The target was primosomal replication protein N: MNRVVLNAVLVERAALRTTPAGVAVLEMQLQHRSETVEAGVPRTLDFSVDAMAIGEAARTLAAESLGAALRVTGFLAPRSQRSKRVVVHITQVERVPGESASGIR

The starting design was a 90-residue minibinder: MTLKEAIDEYVRLFEQNTDHLVTFHPVVKTKDGFIADLELMDASEEELEEIADEVREFLADYGYRVLSAEILPMGPLGATVISFKVEKIQ

The two are predicted to dock like this:
């Protein structure tokens, strides 16, 4: 299983590109902020991550405003087989209202 | 063997022999044939041209002719696409 679900803000987005096959390709950066507990210690997470999408997910994300709060679903893949740098490949996206923190639920 | 199956086999072999990881886009059927896109991170133009030659030779063994290969320029995150226009020979 390689499945990622991430609440994030769309902070940077390249121009939507379309291949000769009509497949949309979108490159972007997401910003994630949350508060969590690790081994009993409170942690604040605030980081950006490289992401990309193809097809309908790319078209949906291209229509979003920068600053949109999103829940993205996808998988992690390295840039190349030996790379330790990963990219989030987004397969599903939905807009989330309000704050991105998971807290109460 | 379908075009998708032939390209899946090429990608499997290519990934076994290189450090690249390929994102294979859905094959699009056209009135005159097919279009297949391979996406790689950080691939040079020279590497993409080598892939074009290899794919052309590989697909010929499965009864497919590559009519053209078009390179989509590298994007800001390093994503590059090579797009093959393909027809069935037989």
């Amino acid at each position: 299983m390689n499945r990622v679900v991430l609440n994030a803000v769309l902070v940077e987005r390249a121009a939507l590109r379309t291949t000769p096959a009509g497949v949309a390709v979108l490159e972007m950066q997401l910003q994630h902020r949350s508060e969590t507990v690790e081994a009993g210690v409170p942690r604040t997470l605030d980081f950006s991550v490289d992401a990309m999408a193809i097809g309908e997910a790319a078209r949906t994300l291209a229509a979003e405003s920068l600053g949109a709060a999103l829940r993205v679903t996808g998988f992690l893949a390295p840039r190349s087989q030996r790379s330790k740098r990963v990219v989030v490949h987004i397969t599903q996206v939905e807009r989330v209202p309000g704050e991105s923190a998971s807290g109460i639920r | 063997m379908t075009l998708k199956e032939a390209i899946d086999e090429y990608v499997r072999l290519f990934e076994q022999n290189t450090d690249h990881l390929v994102t294979f886009h859905p094959v699009v059927k056209t009135k005159d044939g097919f279009i297949a896109d391979l996406e790689l991170m950080d691939a040079s133009e020279e590497e993409l041209e080598e892939i074009a030659d290899e794919v052309r030779e590989f697909l010929a063994d499965y009864g497919y002719r590559v009519l053209s290969a078009e390179i989509l320029p590298m994007g800001p995150l390093g994503a590059t696409v090579i797009s093959f226009k393909v027809e069935k020979i037989q």

The site covered several target strands and two loops. The binder's sheet lay against target Thr19, Pro20 and Ala21, while the end of its first helix and the following loop met target Ser80, Gln81 and Arg82. Another binder loop, between strands 3 and 4, reached target Glu27. Every structure and binding outcome here came from computation, and none was measured. Each design was built on, and compared with, the best one so far, called the template.

The first change was Glu15→Asp, at a helix 1 residue that made a backbone hydrogen bond with target Gln81. Against the template, predicted binding was much weaker. No reliable pose emerged, so contacts could not explain the loss. Aspartate is shorter and less suited to helices, which may have unsettled this end of the interface.

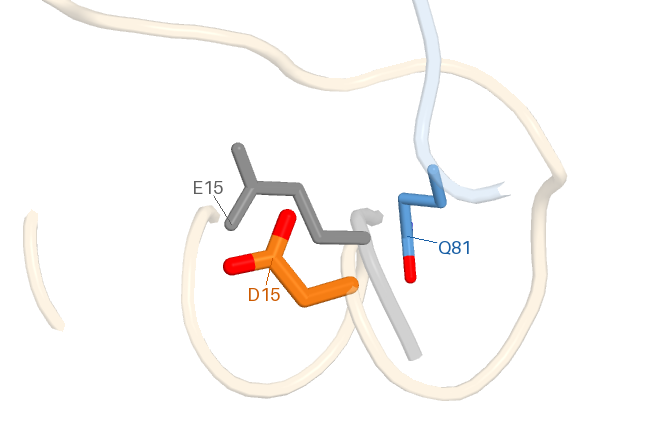
Glu15→Asp beside target Gln81, with the old side chain in gray, the new one in orange and the target in blue. Here and below, any dashes link polar atoms that lie close in one sampled model; only those that persist from model to model count as bonds in the text.

Asp19→Asn, Asp37→Phe and Met41→Lys came together. Loop residue Asp19 had hydrogen-bonded along target Ser80 to Arg82 and formed a salt bridge with that arginine. On strand 2, Asp37 had hydrogen-bonded to target Thr19, and Met41 had rested on target Arg79. The variant's modelled grip loosened sharply, and its placement was uncertain. A lost salt bridge, a lost hydrogen bond or a lysine facing an arginine could each have contributed.

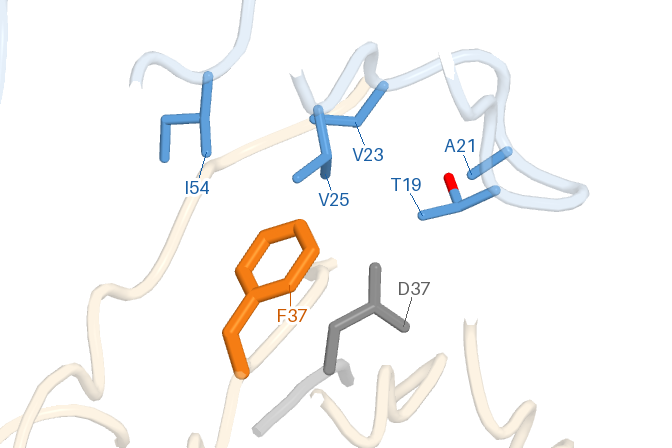
Asp37→Phe among target Thr19, Ala21, Val23, Val25 and Ile54.

Asp37→Glu lengthened the strand 2 acid that bonded to target Thr19. The change appeared beneficial to predicted binding. Glu37 kept that bond, touched target Ala21 and hydrogen-bonded to its backbone, although binder His25 left target Ile54. The extra methylene probably brought the carboxylate within reach of the target loop. This design became the template.

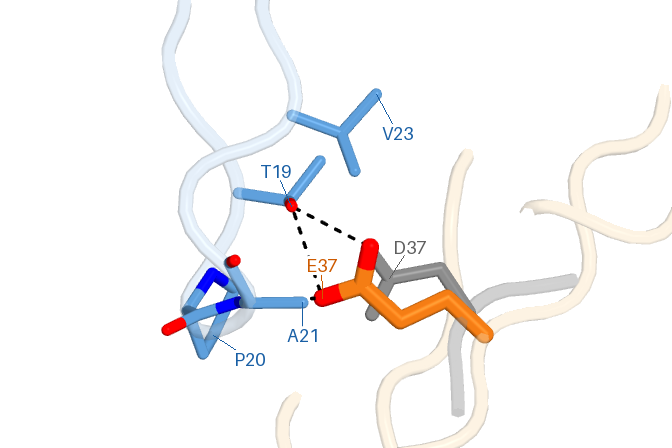
Asp37→Glu with target Thr19, Pro20, Ala21 and Val23.

Glu39→Tyr replaced a strand 2 residue that only grazed target Met52 and Ile54. The variant's computed affinity increased. Tyr39 hydrogen-bonded to target Thr19 and lay against it, Val23 and Ile54, while binder Phe24 also settled onto the latter two. A ring likely suited this largely nonpolar patch better than a charge. Tyr39 joined Glu37 in the template.

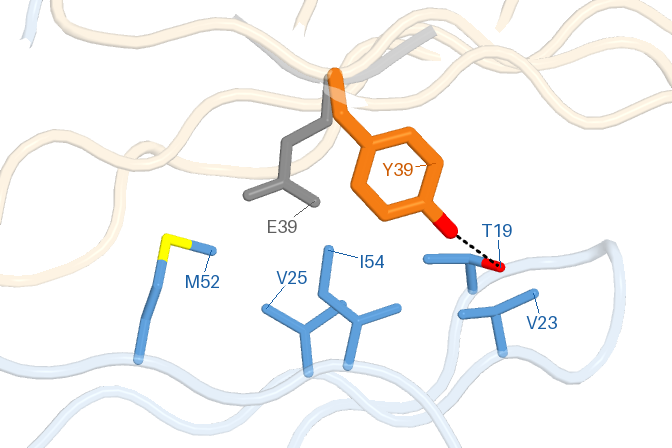
Glu39→Tyr with target Thr19, Val23, Val25, Met52 and Ile54.

The next design combined Val27→Glu on strand 1 with Pro76→Ser and Leu77→Tyr in the loop after strand 3. Val27 had no stable partner, Pro76 had touched target Ala14 and Glu27, and Leu77 had touched target Glu27 and Asp50, with backbone bonds to target Glu27 and Arg79. Predicted binding was far weaker than the template's. Ser76 bonded to target Glu27, but Tyr77 lost the backbone bonds, the pose moved, and binder Glu15 and Thr18 let go of target Gln81. The bulky tyrosine may have displaced the binder, though it was not tested alone.

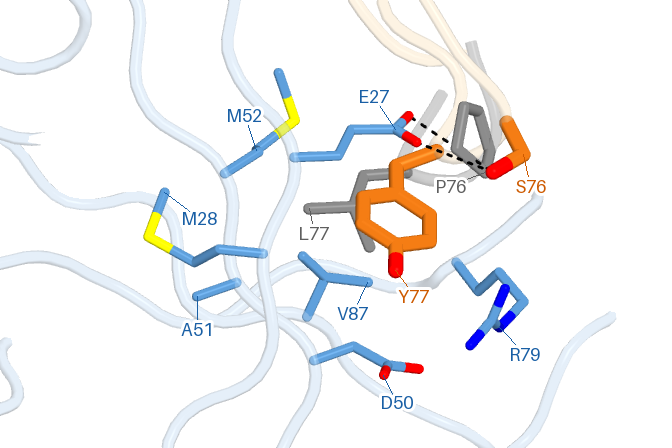
Leu77→Tyr and Pro76→Ser near target Glu27, Asp50, Met52, Arg79 and Val87, with the old binder overlaid on the new pose.

Gly78→Arg added a side chain where the same loop skimmed target Glu27 and Arg79. The modelled grip loosened. Arg78 sat close to target Arg79, and binder Tyr39 moved its hydrogen bond from target Thr19 to Glu27. Repulsion between the arginines was a plausible cause, as was the loss of glycine's backbone freedom.

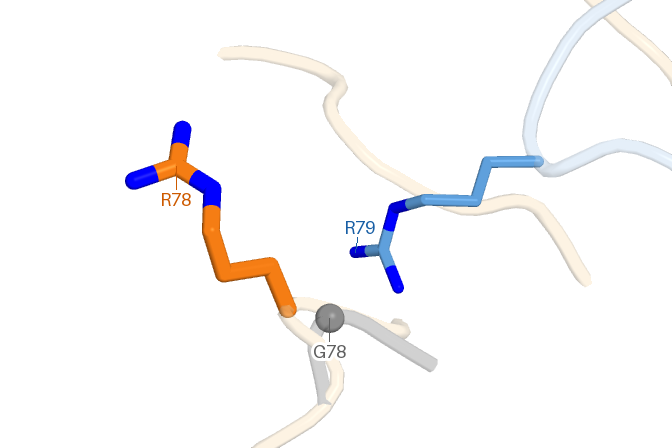
Gly78→Arg beside target Arg79.

Leu72→Ile altered a strand 3 residue that leaned on target Thr19. It appeared strongly detrimental to predicted binding. Ile72 touched target Pro20 instead, and binder Tyr39 and Asp19 lost hydrogen bonds. Branching nearer the backbone may have changed how the sheet sat, but the contacts did not clearly account for so large a drop.

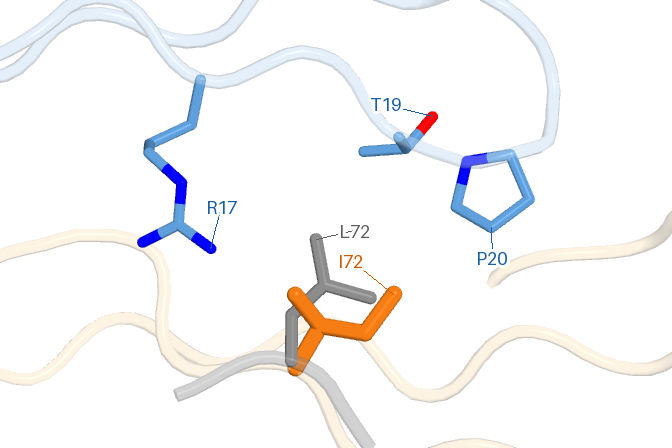
Leu72→Ile with target Arg17, Thr19 and Pro20.

Leu77→Asn put a polar group at the loop position that lay against target Glu27 and Asp50. Predicted affinity was maintained, and the template stayed as it was. Asn77 lost the contact with target Asp50 but kept the backbone bonds to target Glu27 and Arg79, suggesting that the main chain mattered more here than the leucine side chain.

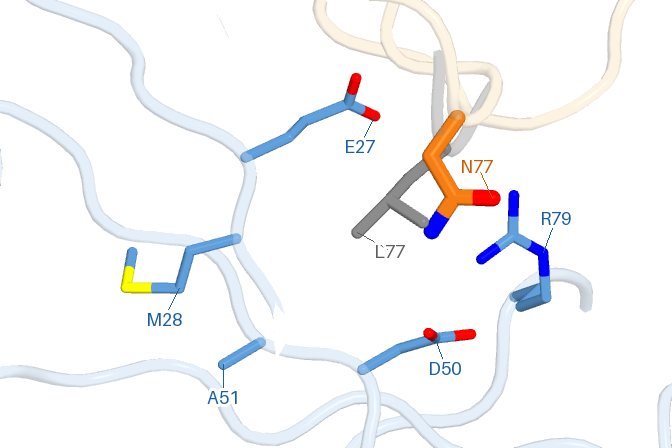
Leu77→Asn near target Glu27, Asp50 and Arg79.

His20→Tyr, Leu77→Met and Ala79→Leu followed. Loop residue His20 had a backbone bond with target Gln81, while Leu77 and strand 4's Ala79 both touched target Glu27 and made backbone bonds to it. Computed binding was equivalent to the template's, and the changes were not kept. The backbone bonds survived, Met77 reached target Met28, and Leu79 reached target Val25 and Met52. The added nonpolar contact apparently brought no net gain in this combination.

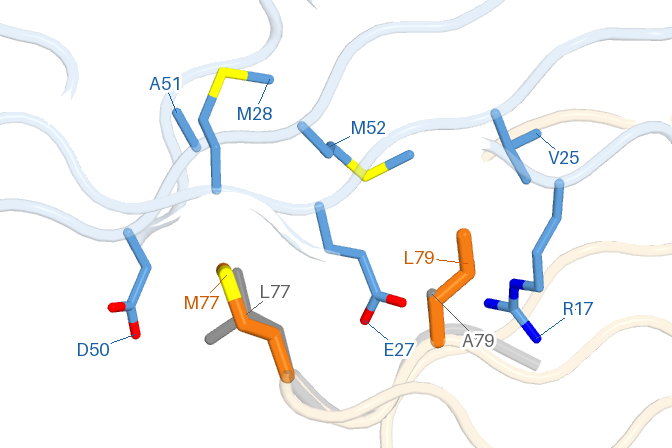
Leu77→Met and Ala79→Leu near target Val25, Glu27, Met28, Asp50 and Met52.

His20→Tyr was then combined with Pro73→Gln and Pro76→Ser. His20 and strand 3's Pro73 had backbone bonds with target Gln81 and Arg17, respectively, and Pro76 had rested on target Ala14 and Glu27. The predicted grip slackened. Both bonds persisted, while Ser76 exchanged the proline's packing for a backbone bond to target Glu27. That lost packing, or greater flexibility after removing two prolines, may have been the cost.

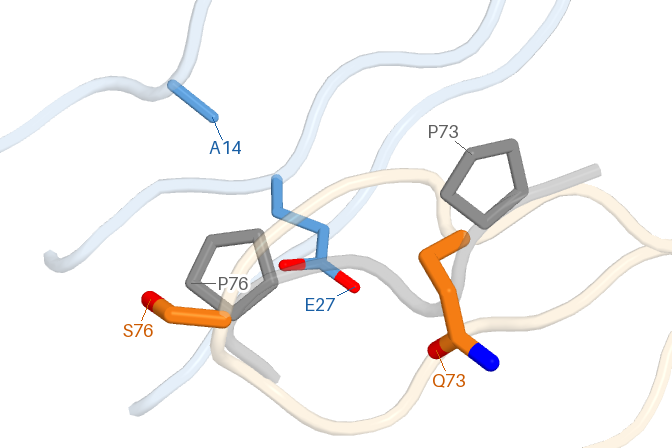
Pro76→Ser and Pro73→Gln with target Ala14 and Glu27.

Glu15→Phe, Asp19→Tyr and Tyr39→Gln changed two regions at once. The acids had bonded within the target's Ser80 to Arg82 loop, and Tyr39 had covered target Thr19, Val23 and Ile54. The set appeared highly detrimental to modelled binding. Neither new aromatic residue found a lasting contact, and Gln39 only brushed target Val25 and Ile54. Losing Asp19's polar network probably mattered, although its share could not be separated.

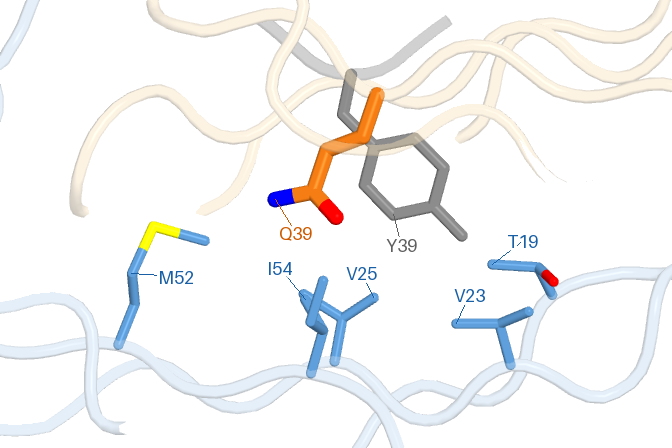
Tyr39→Gln with target Thr19, Val23, Val25, Met52 and Ile54.

Pro73→Tyr replaced the strand 3 proline whose backbone bonded to target Arg17. Expected affinity held about level, and the template was retained. Tyr73 made the same bond, so this position seemed to act through its main chain. Binder Asp19 lost its hydrogen bond to target Ser80, as it had in the other neutral designs so far, making that loss alone a poor explanation for any decline.

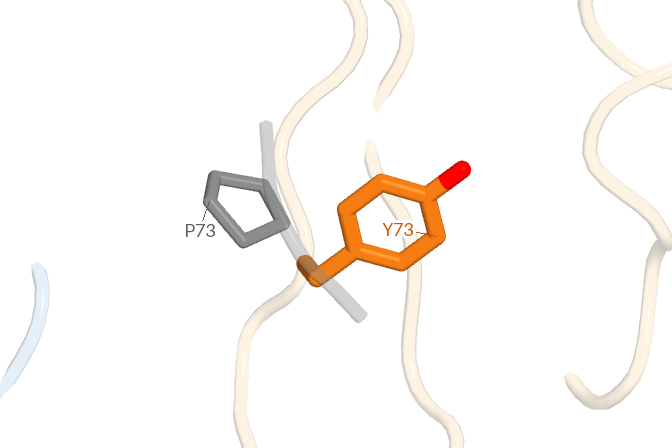
Pro73→Tyr, with no target residue near enough to be drawn.

Phe24→Tyr, Gly78→Lys and Ser83→Phe were applied together. Loop residue Phe24 had lain on target Val23 and Ile54, Gly78 had skimmed target Glu27 and Arg79, and strand 4's Ser83 had touched target Pro20. Relative to the template, predicted binding was much weaker. Tyr24 and Phe83 kept the same partners, Lys78 grazed target Arg79, and binder Tyr39 lost its bond to target Thr19. Positive charge at 78 and bulk at 83 were both possible causes.

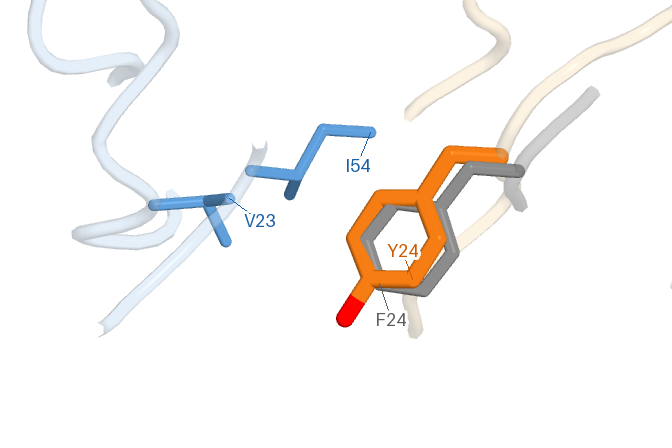
Phe24→Tyr with target Val23 and Ile54.

Glu37→Gln removed the charge from the strand 2 residue that held target Thr19 and Ala21. The computed grip loosened greatly. Gln37 still hydrogen-bonded to target Thr19, but lost its packing on both residues and the bond to the target's Ala21 backbone. Together with the aspartate comparison, this suggested that the position needed both glutamate's length and its two accepting oxygens.

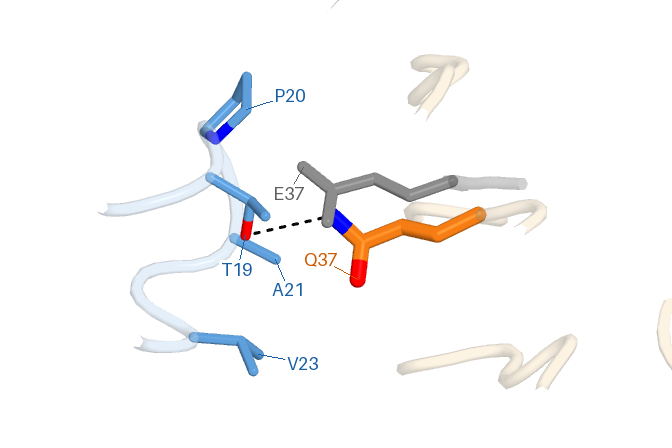
Glu37→Gln with target Thr19, Pro20, Ala21 and Val23.

Ser83→Phe was tried alone, at the strand 4 contact with target Pro20. It appeared severely detrimental to predicted binding. Phe83 still touched that proline, and the only contact lost was binder Tyr39's packing against target Thr19, which neutral designs had also lost. The contacts therefore explained little, though the ring may have been too large for this spot.

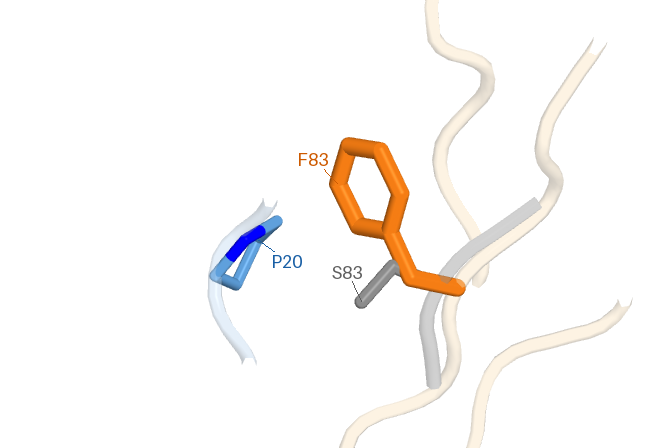
Ser83→Phe beside target Pro20.

Thr18→Ser trimmed a binder loop residue that had a backbone bond with target Gln81. Modelled affinity was essentially unchanged, and the template kept its threonine. Ser18 preserved the bond, so the methyl group seemed dispensable. Elsewhere, binder Phe24 slipped off target Val23.

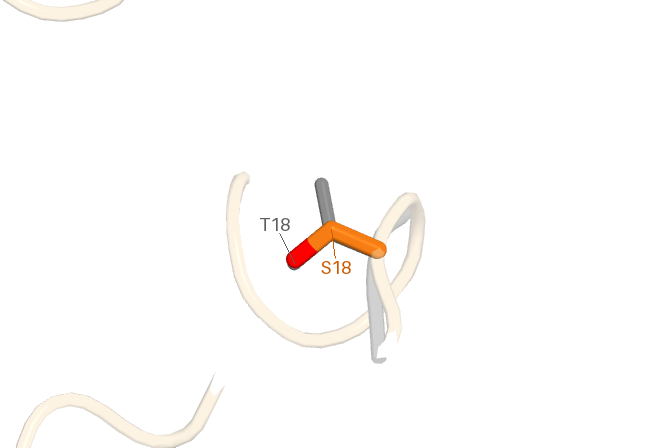
Thr18→Ser, with no target residue close enough to show.

Ile35→Arg, Leu72→Arg and Leu77→Val came next. Strand 2's Ile35 had covered target Pro20 and Ala21, Leu72 had touched target Thr19, and Leu77 had met target Glu27, Asp50 and Arg79. Computed binding was far weaker than the template's. Arg35 and Val77 kept those partners, while Arg72 touched target Pro20 and bonded to the backbone of target Thr18. Binder Tyr39 and Asp19 lost hydrogen bonds. Two long cations may have suited this small, mostly nonpolar target loop poorly, but neither was isolated.

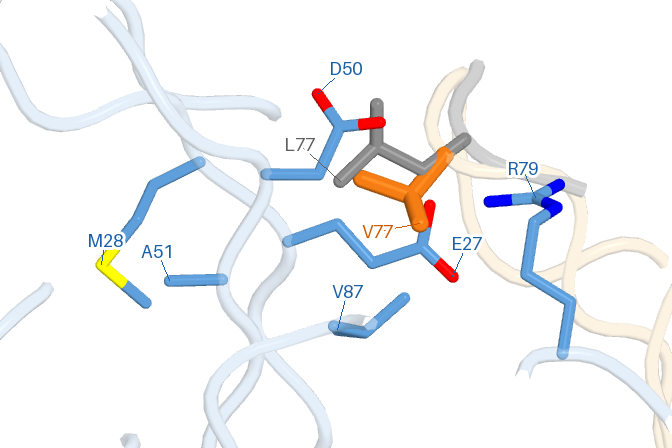
Leu77→Val near target Glu27, Asp50, Arg79 and Val87.

Phe24→Met, Tyr39→Leu and Pro76→Phe were made together. Phe24 and Tyr39 had shared target Val23 and Ile54, Tyr39 had also bonded to target Thr19, and Pro76 had touched target Ala14 and Glu27. The predicted grip tightened, and this design became the template. Met24 kept both partners, whereas Leu39 only brushed target Met52 and Ile54. Phe76 spread across target Glu12, Arg13, Ala14, Glu27, Met28 and Gln29 and made a backbone bond to target Glu27. Its broad packing plausibly outweighed the lost tyrosine contacts, although no design tested it alone.

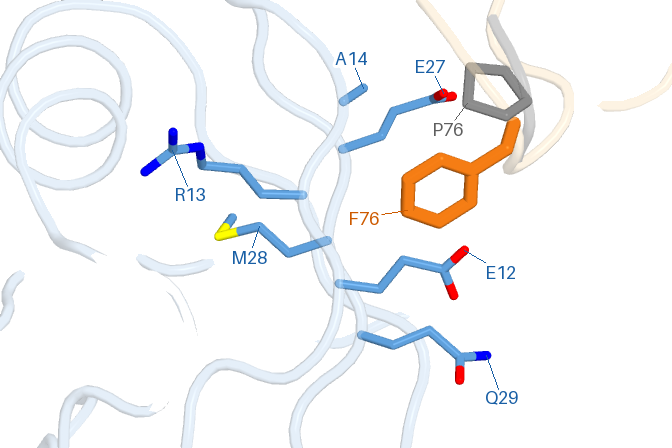
Pro76→Phe with target Glu12, Arg13, Ala14, Glu27, Met28 and Gln29.

That design was the best overall, with a confidently modelled interface and far stronger predicted binding than the start. It carried Phe24→Met, Asp37→Glu, Glu39→Leu and Pro76→Phe: MTLKEAIDEYVRLFEQNTDHLVTMHPVVKTKDGFIAELLLMDASEEELEEIADEVREFLADYGYRVLSAEILPMGFLGATVISFKVEKIQ

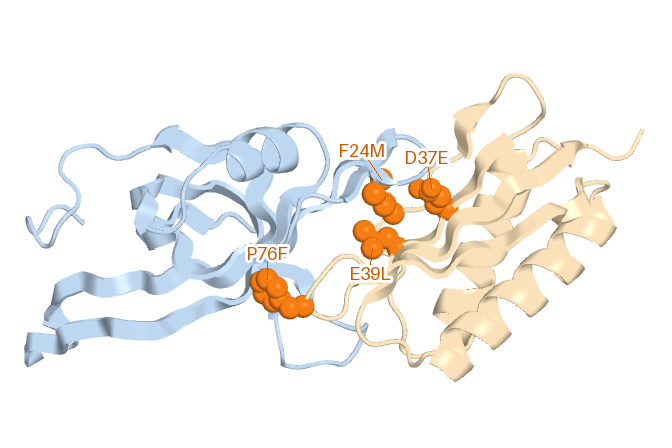
The final complex, with the target in pale blue, the binder in pale orange and the side chains that differ from the start as orange spheres.

Taken together, the predictions favored a binder that held three parts of this target. Around target Thr19 to Ala21, the clearest preference was for glutamate at binder position 37, over both aspartate and glutamine. Ile35, Leu72 and a small Ser83 completed that contact. The neighboring patch at target Val23 and Ile54 seemed to prefer largely nonpolar side chains at binder positions 24 and 39. Tyr39 helped on its own, but the best design did without its hydrogen bond.

Around target Glu27, the predictions favored intact backbone bonds from binder positions 75, 76, 77 and 79, probably helped by an aromatic ring at 76. Position 77 accepted leucine or asparagine, and methionine in combination. At target Arg79 to Arg82, the best design retained binder Glu15, salt bridges from Asp19 and Asp42, and packing from Leu21 and Met41. Binder positions 18 and 73 each tolerated a substitution, but a backbone contact did not guarantee such freedom, as position 15 showed.

The single changes that the predictions disfavored were aspartate at 15, glutamine at 37, isoleucine at 72, arginine at 78 and phenylalanine at 83, several of which looked conservative on paper. With less certainty, since the evidence came from combined changes, they also argued against replacing Asp19, putting serine at 76 or tyrosine at 77, and placing arginines against target Pro20.